# Designing an antibody against the Rubisco small subunit

How can a binder cover a greasy patch while satisfying the charges around it? On the small subunit of cyanobacterial ribulose bisphosphate carboxylase (Rubisco), the site in question had hydrophobic side chains between a strand and a helix, bordered by arginines. The structures and binding changes described here were predicted by computation, not observed in experiments.

Target sequence: MNGSLTIAWIREVLSQKFYIGVEQADTRRFRANSWSDCGVIRATQEEEAIAAVAQLLQRYPHQYVRLFSINPGTRQRGSGLVIQQPDVL

Starting antibody Fv: VH: EVQLVESGGGLVQPKGSLKLSCAASGFTFGDYEMNWVRQAPGKGLEWVARIRPKSKNYATYYADSVKDRFTISRDDSQSMLYLQMNNLKTEDTAMYYCVRDEETLTARGSIYLIVYWGQGTLVTVSA VL: DIQMTQSTSSLSASLGDRVTISCRASQDIRSKLNWYQQKPDGTVKVLIYYANNLDSGVPSRFSGSGSGTDYSLTISNLEQEDIATYFCQQAYKNYWTFGGGTKLEIK

Predicted starting complex, target first:
Amino acid sequence: MNGSLTIAWIREVLSQKFYIGVEQADTRRFRANSWSDCGVIRATQEEEAIAAVAQLLQRYPHQYVRLFSINPGTRQRGSGLVIQQPDVL
Amino acid sequence: EVQLVESGGGLVQPKGSLKLSCAASGFTFGDYEMNWVRQAPGKGLEWVARIRPKSKNYATYYADSVKDRFTISRDDSQSMLYLQMNNLKTEDTAMYYCVRDEETLTARGSIYLIVYWGQGTLVTVSA
Amino acid sequence: DIQMTQSTSSLSASLGDRVTISCRASQDIRSKLNWYQQKPDGTVKVLIYYANNLDSGVPSRFSGSGSGTDYSLTISNLEQEDIATYFCQQAYKNYWTFGGGTKLEIK
Repeated sequence: MNGSLTIAWIREVLSQKFYIGVEQADTRRFRANSWSDCGVIRATQEEEAIAAVAQLLQRYPHQYVRLFSINPGTRQRGSGLVIQQPDVL
Repeated sequence: EVQLVESGGGLVQPKGSLKLSCAASGFTFGDYEMNWVRQAPGKGLEWVARIRPKSKNYATYYADSVKDRFTISRDDSQSMLYLQMNNLKTEDTAMYYCVRDEETLTARGSIYLIVYWGQGTLVTVSA
Repeated sequence: DIQMTQSTSSLSASLGDRVTISCRASQDIRSKLNWYQQKPDGTVKVLIYYANNLDSGVPSRFSGSGSGTDYSLTISNLEQEDIATYFCQQAYKNYWTFGGGTKLEIK
């Protein structure tokens, strides 16, 4: 995980009062652009959101993990950030 | 935009049957658990039934009050949720809501949370 | 099935008051409890999830506490907009159970 890029992204999303959606994919699904929903982070505090992401990464240690913003008013999702890639081996 | 639109409510006699439908749009329907929740006039919310996605083998769950009389089902290709209601009783009179729950992630783990509600369809069971 | 009991079905309080709404589970639900607000027009929204996490956009005068079988929702500094019915809901199993609801009125 690129911690400083991820933290900056989370900070920006929370400043907009958006939620954080989470998706994961194994290598086969990633190559097929086929992501599975992992849930939503609704935290309003940066520390809480970072802790939730850290727990999620432990749950999917060998997957691609992508975050994306969710505008709760319009319900539209924004562009995402891949924050984890599986090890090559 | 997530939209859930119920239909199929109406007036029915006791011991009768009725099938409710819910048309879903604005999300990948097949990825989500779907539920029916009802509210009798002047009363509280009562969860009725839940069906999980294909990834969880379409597992189903029912409130004790409706078990063996109601059947929840889904058609992922058409983004439709259904509730078949048999052997209806006057206490089944309620507004029936199609609802989507979703997994919410926290530092302690995850929890499912009912976030999206349809506008409801009224079922009246009266002699 | 897990039963959820809100022993107070209706509550009357004054503006500015602090009120506490109780919810008891028939077994340990490991803090997997949510609180919902239903406004008089019938619309329902999340207030608190996982016993004590405030959902985004919910005023900080709302708070949740409890663990095991005993949970509570506290509303401090009551405002007119808080007229609503409040429901707890267990999310510990793969089925859900609501409490009976507590209707709050401002006198």

Numbering is sequential along each chain. The starting design served as the first lead.

## 1. Heavy-chain Tyr32Arg, Thr104Trp and Thr106Phe

Tyr32 rested against target Asp37 and Thr104 against Arg42, while Thr106 grazed Ala52 and Gln55. Of the current lead and this candidate, the lead was the better predicted binder. The new arginine paired with Asp37, but target Arg42 lost heavy-chain Glu102 and Leu113 and light-chain Tyr49 as partners. Those losses may have outweighed the gain, though no substitution could be singled out.

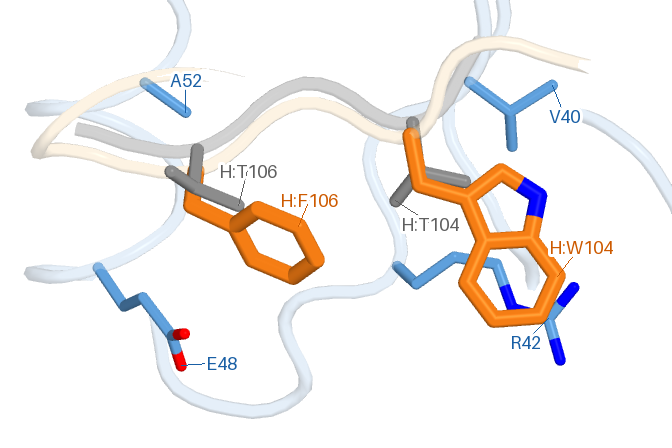
Heavy-chain Thr104Trp and Thr106Phe near target Val40, Arg42, Glu48 and Ala52, with old side chains gray, new ones orange and target residues blue. Dashes in these pictures mark polar contacts in a single prediction; only those that persist from model to model count as bonds in the text.

## 2. Heavy-chain Tyr32Lys and Glu103Phe, light-chain Ser56Leu

Tyr32 touched target Asp37, and Ser56 touched Tyr19. Glu103 made a backbone hydrogen bond with target Val40 and a salt bridge with Arg59. This candidate was predicted to be a better binder and became the current lead. Lys32 paired with target Asp37, Phe103 traded the salt bridge for packing on Gly39, and Leu56 spread across Lys17, Tyr19, Thr44 and Pro72. Charge pairing and broader packing were both plausible contributors.

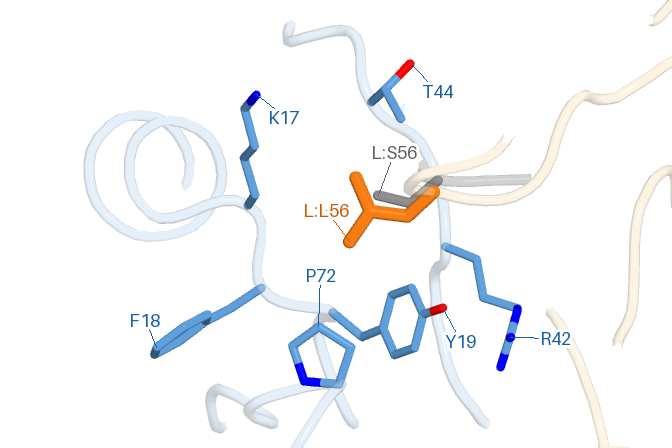
Light-chain Ser56Leu among target Lys17, Tyr19, Thr44 and Pro72.

## 3. Heavy-chain Ala107Ser

The backbone of Ala107 hydrogen-bonded to target Gln55. The candidate was essentially no different from the current lead in predicted binding and was set aside. Serine added hydrogen bonds to target Glu48 and packing on Ala51, perhaps only repaying the cost of displacing water.

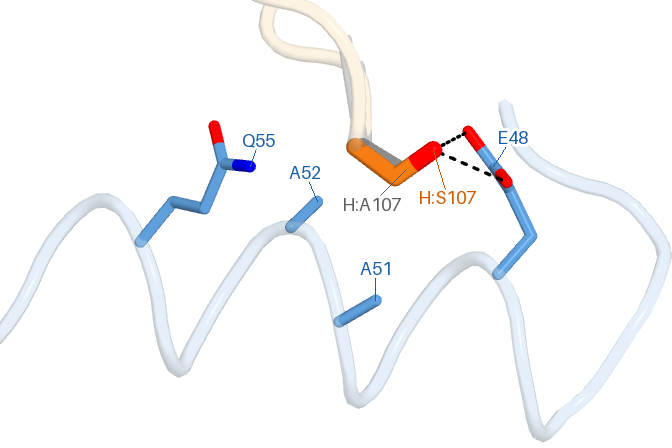
Heavy-chain Ala107Ser beside target Glu48, Ala51, Ala52 and Gln55.

## 4. Light-chain Asp55Gly

Asp55 hydrogen-bonded to target Tyr19 and formed a salt bridge with Arg42. The substitution was computed to reduce affinity sharply, so the lead stood. No reliable bound structure emerged. Glycine has no side chain, so it presumably forfeited both interactions.

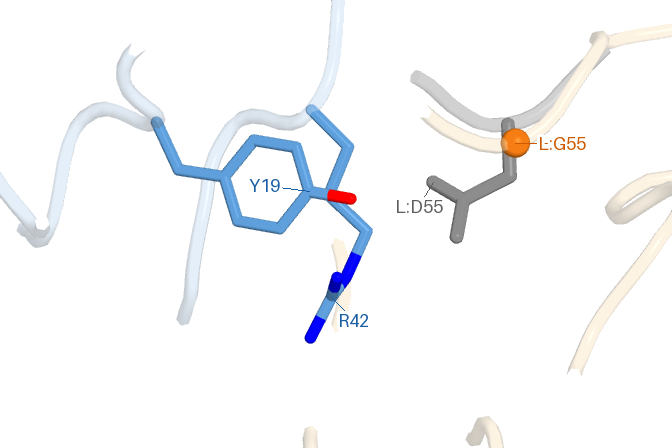
Light-chain Asp55Gly with target Tyr19 and Arg42.

## 5. Heavy-chain Arg108Tyr, Leu113Asp and Tyr116Val

Arg108 brushed target Gln55, Leu113 lay against Arg42, and Tyr116 against Arg75. Edited this way, the antibody was expected to bind about as strongly as the current lead, which stayed. Asp113 formed a salt bridge with target Arg42, but heavy-chain Glu102 lost its own, and Val116 made no lasting contact. Gains and losses may have cancelled.

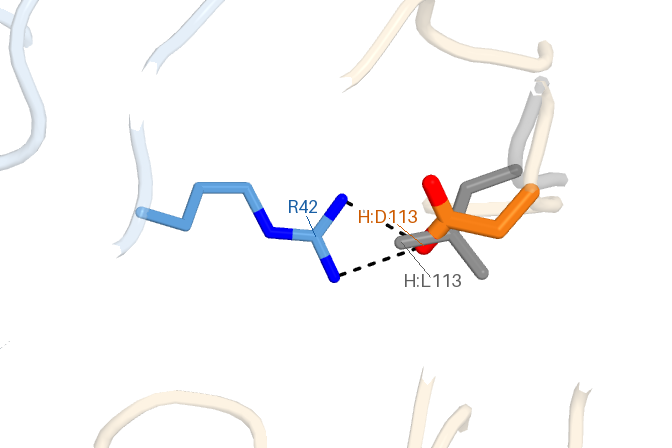
Heavy-chain Leu113Asp beside target Arg42.

## 6. Light-chain Tyr49Gln

This framework tyrosine packed against target Arg42. With glutamine, modelled binding came out weaker, and the lead was kept. Gln49 scarcely reached the arginine, and light-chain Leu56 lost target Pro72. A flat aromatic ring probably supported the arginine better than a flexible amide could.

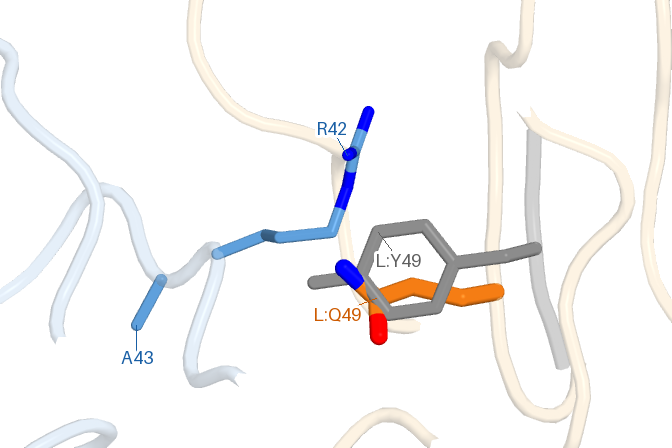
Light-chain Tyr49Gln near target Arg42 and Ala43.

## 7. Heavy-chain Phe103Glu

Phe103 lay on target Gly39, with its backbone bonded to Val40. Of the two designs, the better predicted binder was the candidate, which became the current lead. Restoring glutamate recovered the salt bridge with target Arg59, and heavy-chain Thr104 gained a hydrogen bond to Arg42. An acidic side chain seemed to suit this arginine-flanked spot better than a ring. By implication, candidate 2 owed its gain to one or both of its other substitutions.

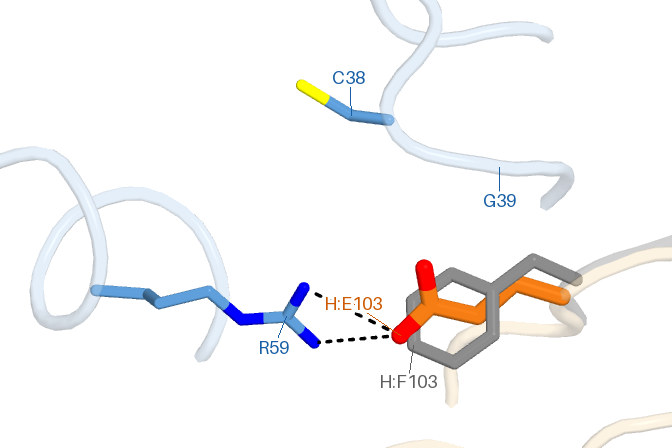
Heavy-chain Phe103Glu near target Cys38, Gly39 and Arg59.

## 8. Light-chain Asp55Arg

Asp55 still linked target Tyr19 and Arg42. The candidate was predicted to be a far worse binder than the current lead and was dropped. It yielded no trustworthy complex. As with glycine, the carboxylate was gone, and a positive charge would probably also repel target Arg42.

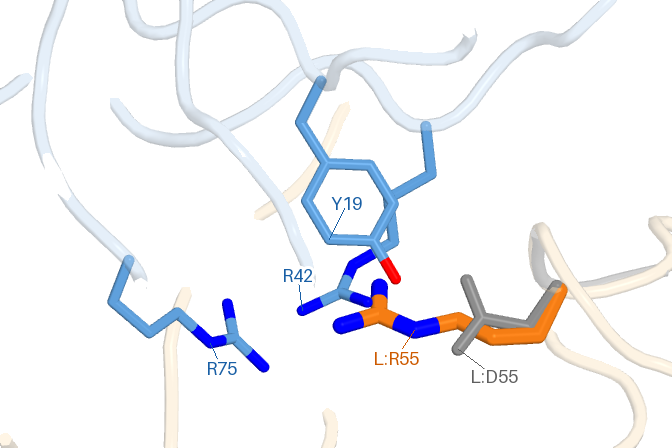
Light-chain Asp55Arg, laid onto the earlier pose, with target Tyr19, Arg42 and Arg75.

## 9. Heavy-chain Thr106Asn, light-chain Tyr49Lys and Asp55Asn

Thr106 skimmed target Ala52 and Gln55, Tyr49 supported Arg42, and Asp55 engaged Arg42 and Tyr19. This candidate was a much weaker predicted binder, leaving the lead unchanged. Its binding position was unresolved. Removing an acid and adding a base beside target Arg42 was a likely cause, although the three effects could not be separated.

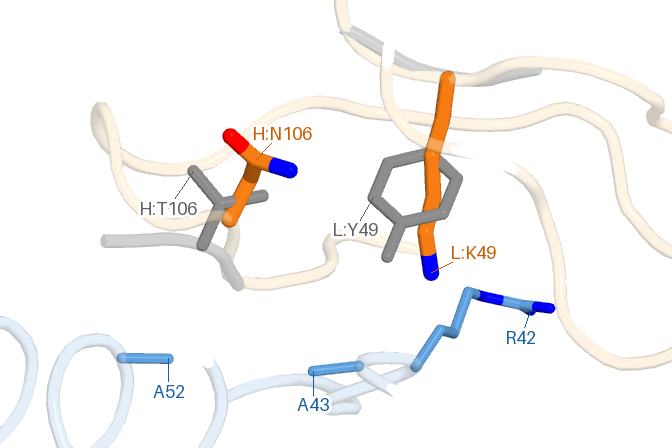
Heavy-chain Thr106Asn and light-chain Tyr49Lys, laid onto the earlier pose, near target Arg42, Ala43 and Ala52.

## 10. Heavy-chain Glu103Asp

Glu103 bonded to the target Val40 backbone and paired with Arg59. The substitution was roughly neutral for computed affinity and was not adopted. The shorter aspartate kept the backbone bond but lost the salt bridge, suggesting that acidic or polar character mattered more than that particular ion pair.

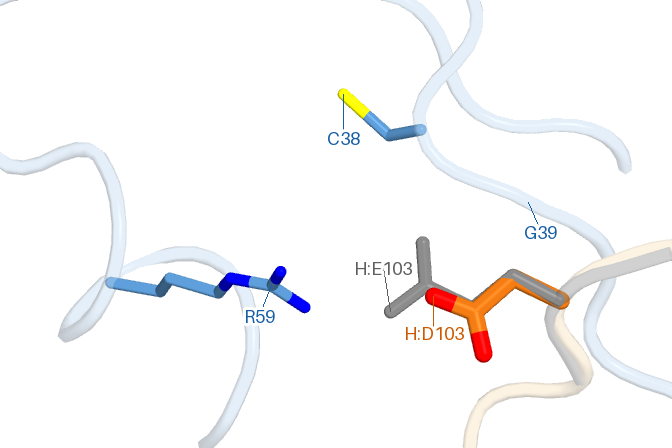
Heavy-chain Glu103Asp near target Cys38, Gly39 and Arg59.

## 11. Heavy-chain Leu105Tyr, Gly109Ile and Ser110Asp

Leu105 nestled among target Val22, Gly39, Val40, Ile41 and Leu56, with a backbone bond to Val40. Gly109 grazed target Gln55, and Ser110 grazed Arg59. So altered, the antibody was expected to bind far less strongly, and the lead remained. Yet Tyr105 hydrogen-bonded to target Arg59 and the Cys38 backbone, and Asp110 paired with Arg59. Some packing was lost, but the contacts did not explain so large a drop.

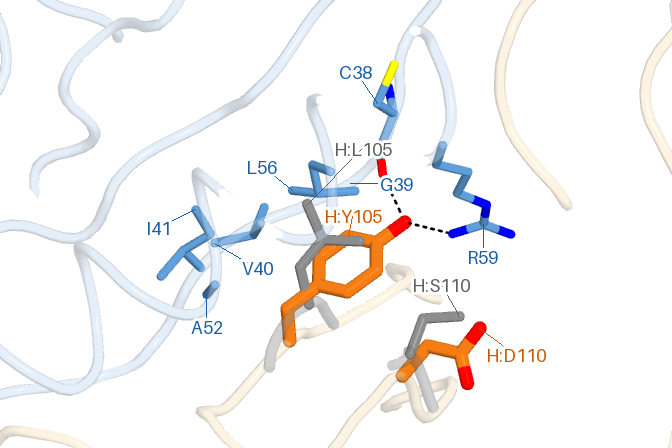
Heavy-chain Leu105Tyr and Ser110Asp near target Cys38, Ile41, Leu56 and Arg59.

## 12. Heavy-chain Leu105Trp

Leu105 occupied the hydrophobic patch between the target's strand and helix. With tryptophan, predicted binding came out far stronger, and this candidate became the current lead. Trp105 kept the backbone bond to target Val40, hydrogen-bonded to the Cys38 backbone, and packed on Gly39, Gln55, Leu56 and Arg59. Heavy-chain Ser110 and Tyr116 gained hydrogen bonds to target Arg59 and Tyr19, respectively. The indole probably helped by combining a broad face against the helix with a hydrogen-bond donor.

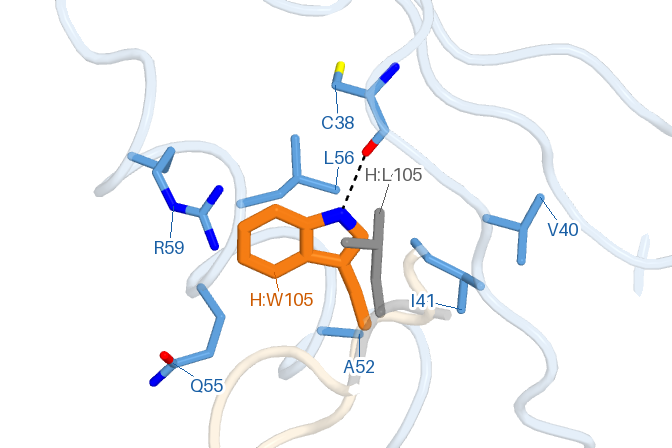
Heavy-chain Leu105Trp among target Cys38, Val40, Gln55, Leu56 and Arg59.

## 13. Heavy-chain Trp105Gln and Arg108Asn, light-chain Tyr49Met

Trp105 spanned the target's strand and helix, Arg108 brushed Gln55, and Tyr49 lay against Arg42. Of the two designs, the current lead was by far the better predicted binder and was retained. The candidate could not be placed with confidence. Losing both aromatic rings plausibly undermined it, though neither loss was isolated here.

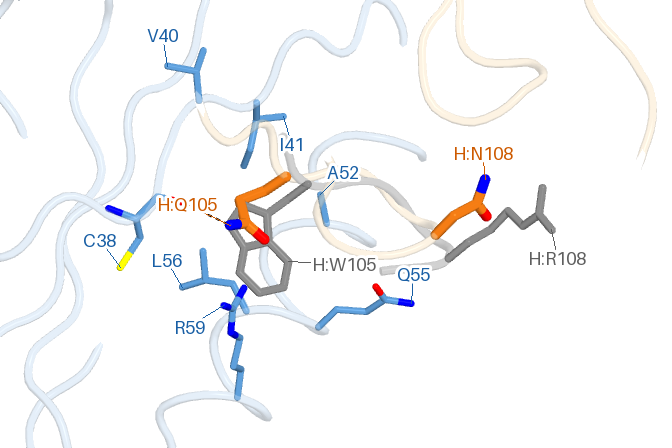
Heavy-chain Trp105Gln and Arg108Asn near target Cys38, Val40, Gln55, Leu56 and Arg59.

## 14. Heavy-chain Leu113Val

Leu113 now only just reached target Arg42. The candidate was predicted to be about as good a binder as the current lead, which stayed. Valine made no persistent target contact, so the leucine had apparently contributed little.

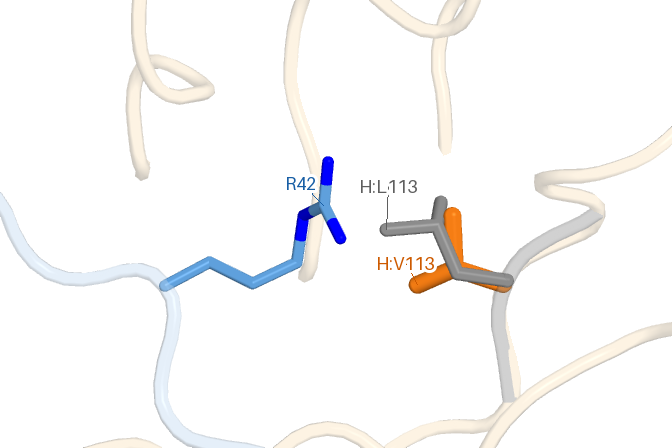
Heavy-chain Leu113Val near target Arg42.

## 15. Heavy-chain Thr106Trp

Thr106 lightly touched target Ala51, Ala52 and Gln55. This candidate was a far weaker predicted binder than the current lead and was discarded. Trp106 found little to pack against, while heavy-chain Thr104 lost target Val40, and heavy-chain Ser110 and Tyr116 lost their hydrogen bonds to Arg59 and Tyr19. The bulky ring may have shifted the loop.

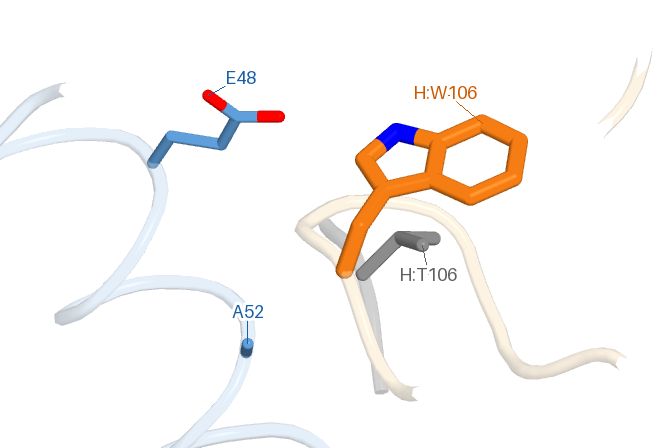
Heavy-chain Thr106Trp near target Glu48 and Ala52.

## What this target wants from a binder

Candidate 12 was the best design overall, predicted to bind far better than the start in a confidently modelled complex. It carried heavy-chain Tyr32Lys and Leu105Trp and light-chain Ser56Leu.

Final sequence: VH: EVQLVESGGGLVQPKGSLKLSCAASGFTFGDKEMNWVRQAPGKGLEWVARIRPKSKNYATYYADSVKDRFTISRDDSQSMLYLQMNNLKTEDTAMYYCVRDEETWTARGSIYLIVYWGQGTLVTVSA VL: DIQMTQSTSSLSASLGDRVTISCRASQDIRSKLNWYQQKPDGTVKVLIYYANNLDLGVPSRFSGSGSGTDYSLTISNLEQEDIATYFCQQAYKNYWTFGGGTKLEIK

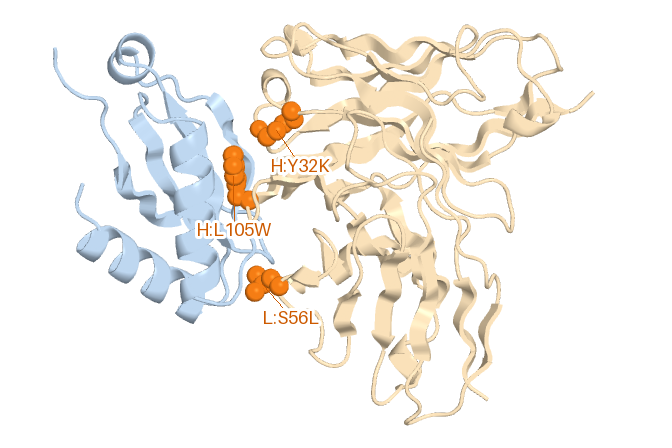
The final complex, with the target pale blue, the binder pale orange and side chains that differ from the start as orange spheres.

The predictions favored a heavy-chain CDR3 loop that paired its backbone with target Val40, with tryptophan at position 105 and either acid at 103. Around target Arg42, they favored the light-chain Asp55 carboxylate and Tyr49 ring, joined by heavy-chain Glu102. Light-chain Leu56 covered target Tyr19 and Pro72, though it was never tested alone. Neither was heavy-chain Lys32, whose salt bridge was absent from the final model.

Heavy-chain positions 107 and 113 tolerated modest changes. The predictions argued against removing or reversing the charge of light-chain Asp55, giving up the ring of light-chain Tyr49, or placing bulky aromatics at heavy-chain position 106.